# Mutating a minibinder against a Bacillales Suppressor of fused-like protein

The binder covers a surface of hydrophobic and aromatic side chains, bordered by an acidic helix and several polar loops. This surface belongs to the target, a Suppressor of fused-like domain-containing protein from Bacillales. The binder has 67 residues, arranged as two helices and a C-terminal tail.

Target sequence: MKTFIEFLEDNLGEILYGFGDDAESAELPFQIVKFSKGPFQKTTTYSTLGLSNHILASPENEMEIRQELIMVSYSEFGDEGIPGILHQVGMSILKDHSALLRGDVIGPYGSLFDDSNLEALYSSIPVYFHDSFHSYDIDTNSSILMTWLIPITSQEAGFISKQGWDSFEDILEEKDPDLVDFYRESIV

Starting binder sequence: MKLTEEDEELIRELREEYEKDKEELIEELIEQGASDEEIDEAVDALERKYRRAFWILMRALRKDWGR

Predicted complex (target, then binder):
């Protein structure tokens, strides 16, 4: 049986490094790890590791959810605030004991990155990855869902609030923005 | 909600088709003596072709996934 770390490395390439100092890392409920690959050339993936050790409630039904969060960027973008964002969102999930669902918007927080219009996060399935990456089976009754956090603009967050997440995904499909480019312009 | 075995195969096949097309494109361009920059541009164009297809397929087959 493949371990969760092996599952991540099979899909995301080798682990490059983790984030935090040793003392602080030992006290965190989960780690943030950078992998060598993303779904396309010149991209890299950051993931939480250990968030899924916690059983979370679905905000919309009686389901229990285990999840890990990922972000994908071009490698040349650098780490920037990406690990901090994943840490903050993961801690918020644990504080509320409530999972992120596809379609959820987190923020806006103001600018996520220097010189960027991206101010919020959209919770998505990892659309660009192989289907085997979308979940990891712990056993016959338990799975870990992989959740892709996509930086979005405040205008996009407002659109989702008014028109719904499915309508936002209509526009994503139609306009095909470069979602891993953290300097991209709004599509609404 | 679980996908049928055929639906899961469609998703897998799309990703594998992309990877196969990318490998073949890179191989052909290397054989033609293309520069790294030319290969990068060609792969970027291929990625754009497939990105929309990934969204279309995922939205059709995994409408409620993650909810």
């Amino acid at each position: 049986m493949k371990t969760f770390i092996e599952f991540l490395e099979d899909n995301l390439g080798e682990i490059l490094y983790g984030f935090g100092d040793d003392a602080e890392s030992a006290e965190l409920p989960f780690q943030i790890v950078k992998f060598s690959k993303g779904p396309f050339q010149k991209t890299t993936t950051y993931s939480t590791l250990g968030l899924s050790n916690h059983i979370l409630a679905s905000p919309e039904n009686e389901m229990e959810i285990r999840q890990e969060l990922i972000m994908v960027s071009y490698s040349e973008f650098g780490d920037e605030g990406i690990p901090g964002i994943l840490h903050q969102v993961g801690m918020s999930i644990l504080k509320d004991h409530s999972a992120l669902l596809r379609g959820d918007v987190i923020g806006p927080y103001g600018s996520l990155f220097d010189d960027s219009n991206l101010e919020a996060l959209y919770s998505s399935i990892p659309v660009y990855f192989h289907d085997s990456f979308h979940s990891y089976d712990i056993d016959t009754n338990s799975s870990i869902l992989m959740t892709w956090l996509i930086p979005i603009t405040s205008q996009e967050a407002g659109f989702i609030s008014k028109q719904g997440w499915d309508s936002f995904e209509d526009i994503l499909e139609e306009k095909d923005p470069d979602l891993v480019d953290f300097y991209r312009e709004s599509i609404v | 909600m679980k996908l049928t075995e055929e639906d899961e195969e469609l998703i897998r096949e799309l990703r594998e088709e992309y990877e196969k097309d990318k490998e073949e494109l890179i191989e052909e361009l290397i054989e033609q003596g293309a520069s790294d920059e030319e290969i990068d541009e060609a792969v970027d164009a291929l990625e754009r072709k497939y990105r929309r297809a990934f969204w279309i397929l995922m939205r059709a087959l995994r409408k409620d996934w993650g909810r």

All structures and binding effects here are computed predictions, not measurements. Each candidate is compared with the parent sequence, the best design so far, and its mutations carry forward only if it improves on that parent.

## K63D

K63D produces essentially unaltered predicted binding. In the binder's tail, K63 makes a backbone hydrogen bond to target R102, whereas D63 rests against that residue. Binder R62 loses its hydrogen bonds, but binder R59 no longer sits near the like charge of target R102, so the effects may cancel.

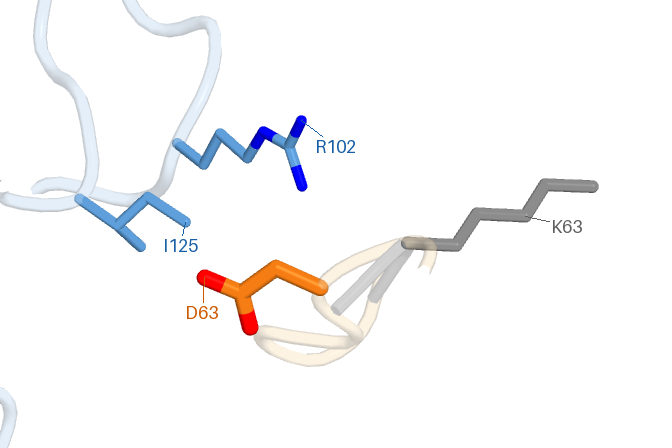
K63D beside target R102 and I125, with the old side chain gray, the new one orange and target residues blue. Throughout, dashed lines are the polar contacts of just the one model drawn; a bond that most other predictions lack is treated as absent in the text.

## R15H

The R15H candidate is expected to gain affinity, and it becomes the parent sequence. In the first helix, arginine hydrogen-bonds to the target backbone at P39 and Y128. Histidine instead bonds to the backbone of target F129 and lies against F129 and H130. Its compact polar ring probably suits this loop better than a long, flexible side chain.

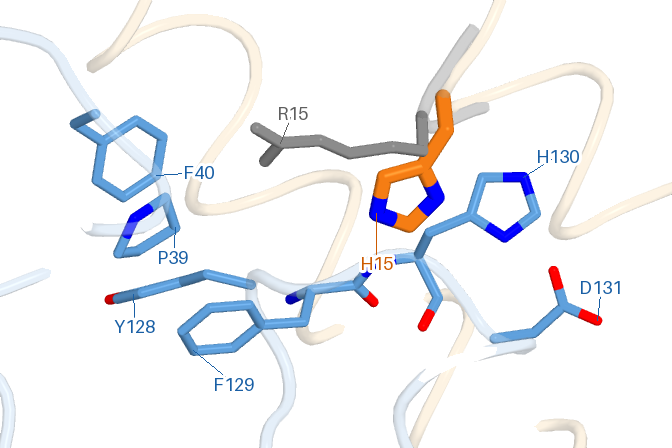
R15H with target P39, Y128, F129 and H130.

## F54H

The F54H candidate performs far worse than the parent sequence in the predictions. Phenylalanine in the second helix sits against target F40 and Y128. Histidine contacts target D131 instead, and the binder shifts, loosening the packing of its own H15. The aromatic patch apparently needs a more hydrophobic partner.

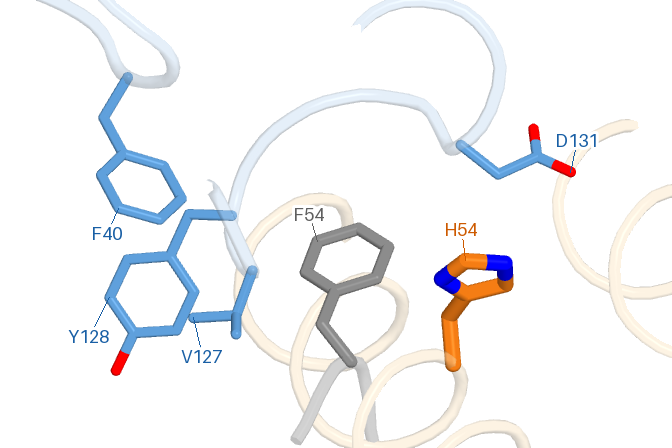
F54H with target F40, V127, Y128 and D131.

## E8R

With E8R in place, the binder is predicted to bind better, and the mutation is kept. Glutamate in the first helix only grazes target D131, while arginine lies against it and forms a salt bridge, with binder R12 adding another. Replacing a like charge with an opposite one plausibly outweighs the contacts lost at binder R62.

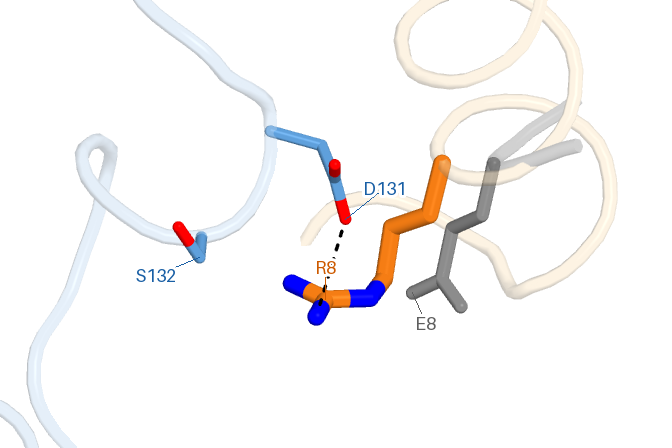
E8R near target D131 and S132.

## R51Y

Bearing R51Y, the binder is modelled to bind far less strongly. Tyrosine keeps this second-helix position against target F40 and Y128 but gives up arginine's salt bridges to target D176 and D178 and its hydrogen bond to the D176 backbone. Binder R48 picks up target D178, apparently without compensating. The lost polar contacts, the rigid bulk of the ring, or both may be responsible.

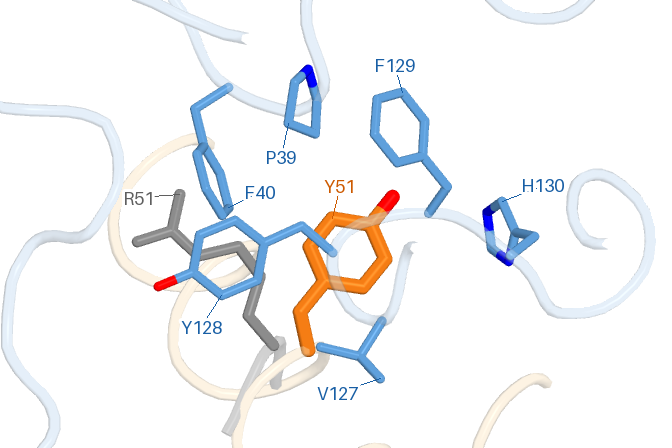
R51Y near target F40 and Y128, with the old binder laid onto the new pose.

## D64G

Relative to the parent sequence, D64G weakens the predicted association. Neither residue holds a lasting contact with the target, yet neighboring binder W65 and G66 lose their backbone hydrogen bonds to target R102. Glycine's flexibility may unsettle the tail.

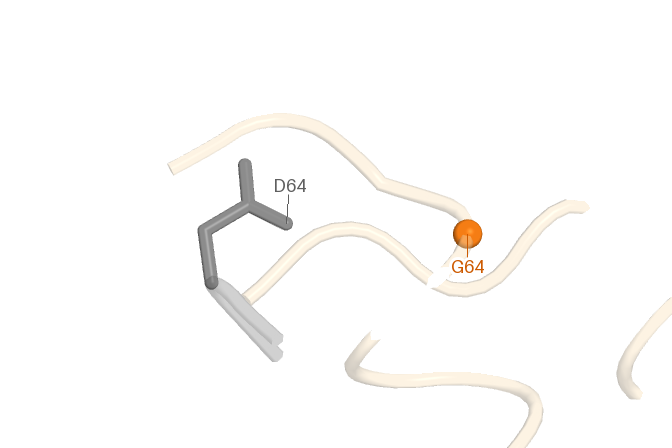
D64G, with the old binder laid onto the new pose and no target residue near enough to draw.

## E47D

E47D leaves computed binding about where it was. The shorter acid in the second helix still touches target F40 but loses the hydrogen bond to the backbone of target Q41, which suggests that this bond contributes little.

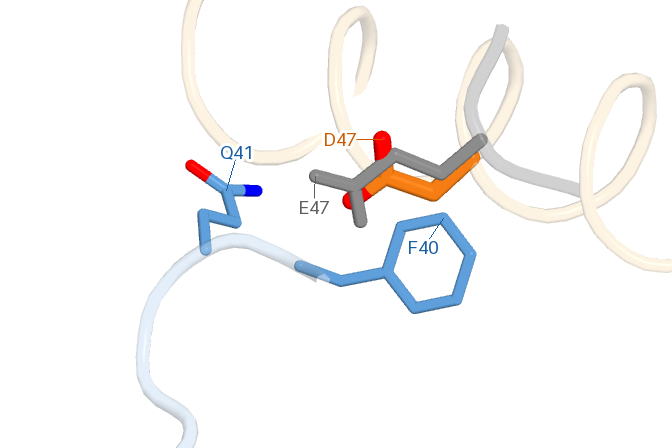
E47D beside target F40 and Q41.

## G66L

The G66L candidate is expected to lose affinity. Glycine in the tail makes a backbone-to-backbone hydrogen bond with target R102. Leucine trades this for contact with target L101, and binder W65 also loses its bond to target R102. Although binder R62 regains contacts, the tail seems better served by the backbone shape glycine allows.

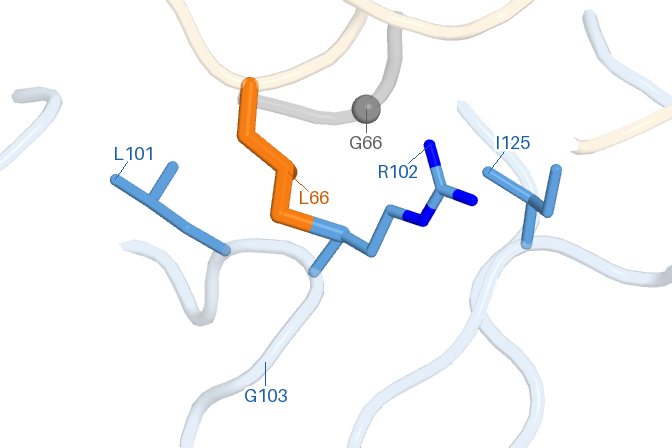
G66L with target L101, R102 and G103.

## R62Y

The R62Y candidate performs on par with the parent sequence in the predictions. Here the tail arginine only brushes target R102, whereas tyrosine lies against target I125 and H134 and hydrogen-bonds to the latter. Binder W65 loses its contact with target H134, so one aromatic residue may simply be standing in for another.

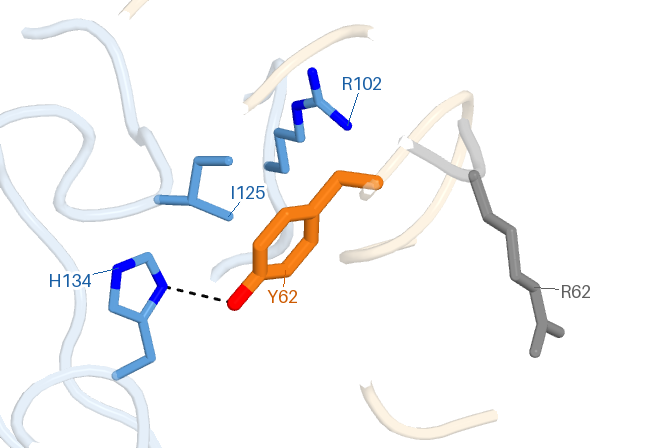
R62Y with target R102, I125 and H134.

## D40N

With D40N in place, the binder is predicted to bind about equally well. This second-helix position keeps its backbone hydrogen bond to target Q41 but loses the salt bridge to target K42. That charge pair appears dispensable, as solvent-exposed ones often are.

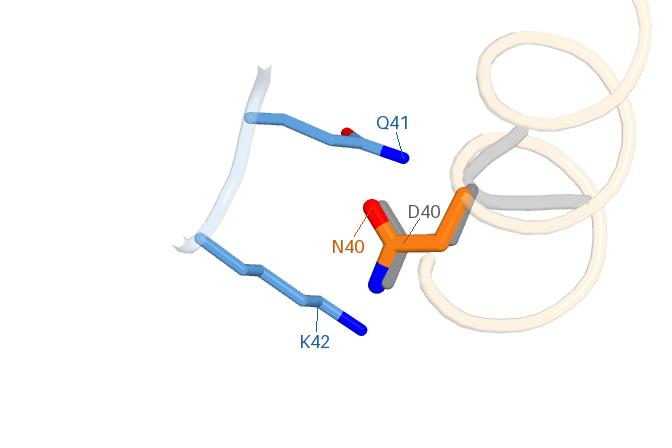
D40N beside target Q41 and K42.

## R51M, R52H and I56V

Bearing R51M, R52H and I56V in its second helix, the binder is modelled to bind more strongly, and all three carry forward. M51 stays against target F40 and Y128 without arginine's salt bridges. H52 keeps a hydrogen bond to the backbone of target E173, drops one to E174 and gains contact with D176. V56 touches target E173, as isoleucine does.

No single mutation can take the credit. The result does show that the salt bridges at binder position 51 are not essential in this setting. Flexible methionine may fit where tyrosine does not, or the accompanying mutations may make up for the loss.

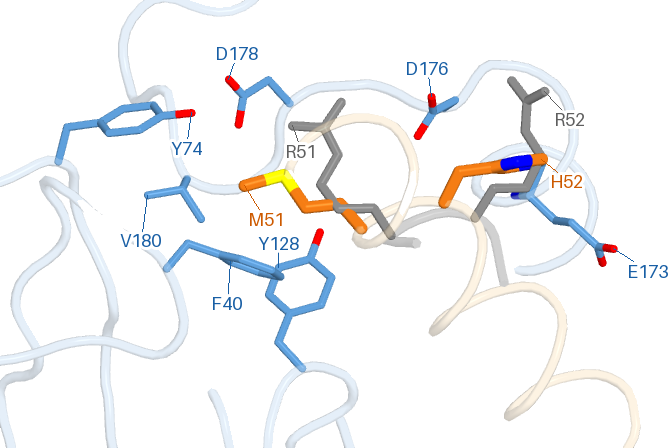
R51M and R52H with target F40, Y128, E173, D176 and D178.

## R12N

Relative to the parent sequence, R12N does not appreciably alter the predicted association. The first helix exchanges a salt bridge to target D131 for a hydrogen bond and packing with target H130, seemingly an even trade.

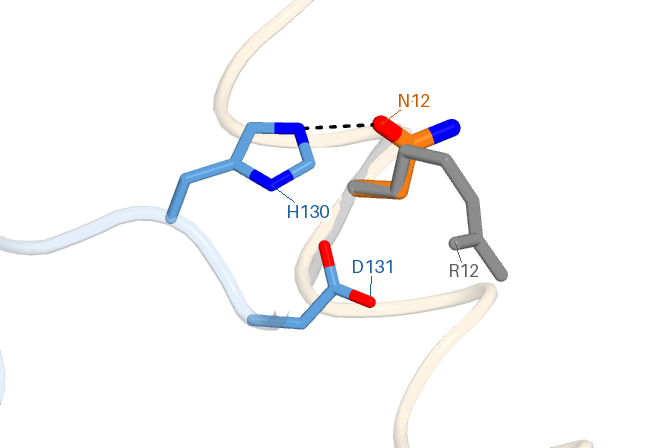
R12N beside target H130 and D131.

## K2T

K2T produces much the same computed binding. Near the binder's N-terminus, lysine only skims target D137 and S143, and threonine makes no persistent contact. There is probably little to lose here.

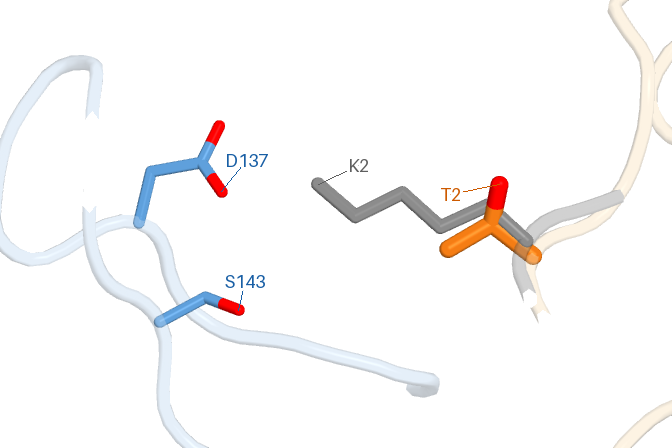
K2T near target D137 and S143.

## H15D

The H15D candidate is expected to lose a great deal of affinity. In the parent sequence, histidine nestles against target F129 and H130 and hydrogen-bonds to both backbones, while aspartate hardly reaches H130. Binder R8, R12 and Y18 also lose contacts, suggesting that the first helix loosens. A carboxylate cannot donate hydrogen bonds to backbone carbonyls, which may contribute.

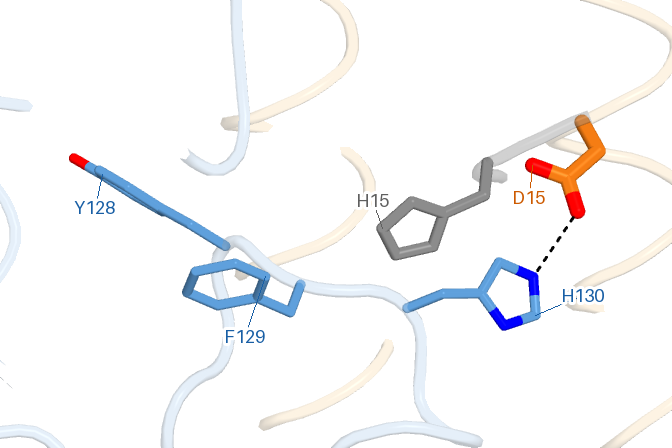
H15D with target Y128, F129 and H130.

## R59G

The R59G candidate performs far worse than the parent sequence in the predictions. From the second helix, arginine forms salt bridges with target D166, E169 and D170 and bonds to the D166 backbone. With glycine, the binder cannot be placed reliably, so its contacts are unknown. Losing the partner for this acidic cluster is a likely cause, and glycine may also destabilize the helix.

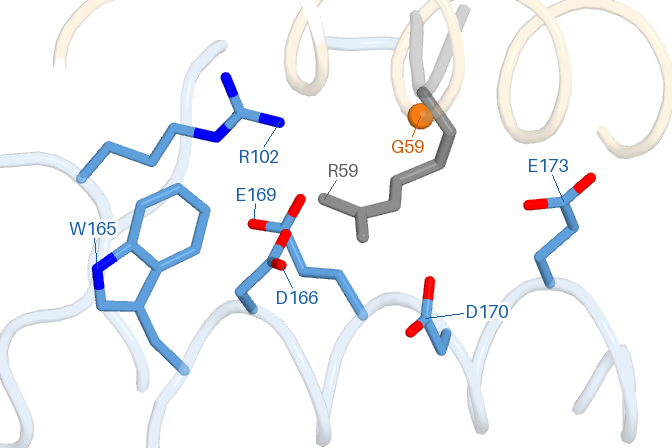
R59G near target D166, E169, D170 and E173, with the candidate laid onto the parent's pose.

## H15Q

With H15Q in place, the binder is predicted to bind much worse. Glutamine loses the hydrogen bonds to target F129 and H130 and makes only glancing contact with H130, while binder R8, R12 and Y18 again lose contacts. Since glutamine is neutral and can donate hydrogen bonds, the shape of histidine's ring seems to matter as well as its polarity.

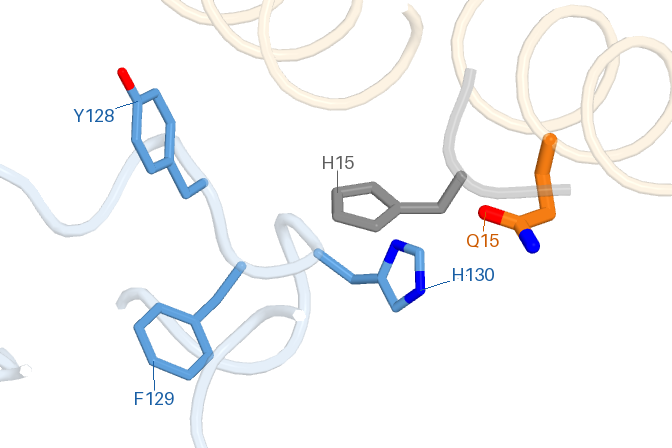
H15Q with target Y128, F129 and H130.

## R48G

Bearing R48G, the binder is modelled to bind far less strongly. Arginine in the second helix engages target D176 through a salt bridge and a bond to its backbone, and leans on target D178. Glycine retains almost none of this, and binder W55 loses contact with target W148. R48 may matter especially now that binder position 51 is uncharged, though a weakened helix could also contribute.

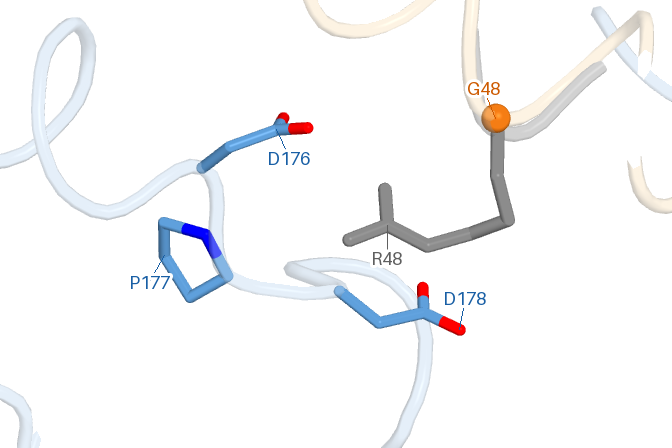
R48G beside target D176, P177 and D178.

## The resulting design

The best design combines E8R, R15H, R51M, R52H and I56V. It is predicted to bind far better than the starting binder, and its interface is modelled with confidence.

Final binder sequence: MKLTEEDRELIRELHEEYEKDKEELIEELIEQGASDEEIDEAVDALERKYMHAFWVLMRALRKDWGR

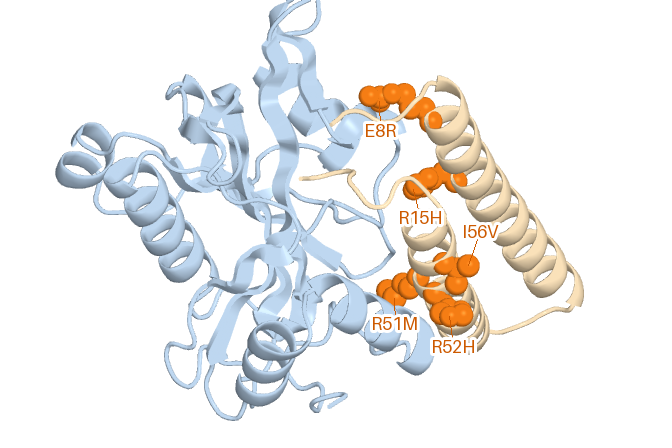
The whole final complex, with the target pale blue, the binder pale orange and side chains that differ from the start as orange spheres.

## What this target wants from a binder

The predictions favor a hydrophobic center, with binder M51, F54, W55 and M58 covering target F40, I125, V127 and Y128. Histidine at 54 and tyrosine at 51 are strongly disfavored, while the case for W55 and M58 rests on contacts alone.

Around that center, they favor arginines facing acids: binder R8 at target D131, binder R48 at target D176, and binder R59 at target D166, E169 and D170. Glycine at 48 or 59 is very costly. Binder position 15 does best with histidine against target F129 and H130; arginine is worse there, and aspartate and glutamine are far worse.

In the binder's tail, the predictions favor D64 over glycine and G66 over leucine, apparently to preserve backbone bonds to target R102. Binder positions 2, 12, 40, 47, 62 and 63 each tolerate the one replacement tried, so gaining or losing an individual contact need not change predicted binding.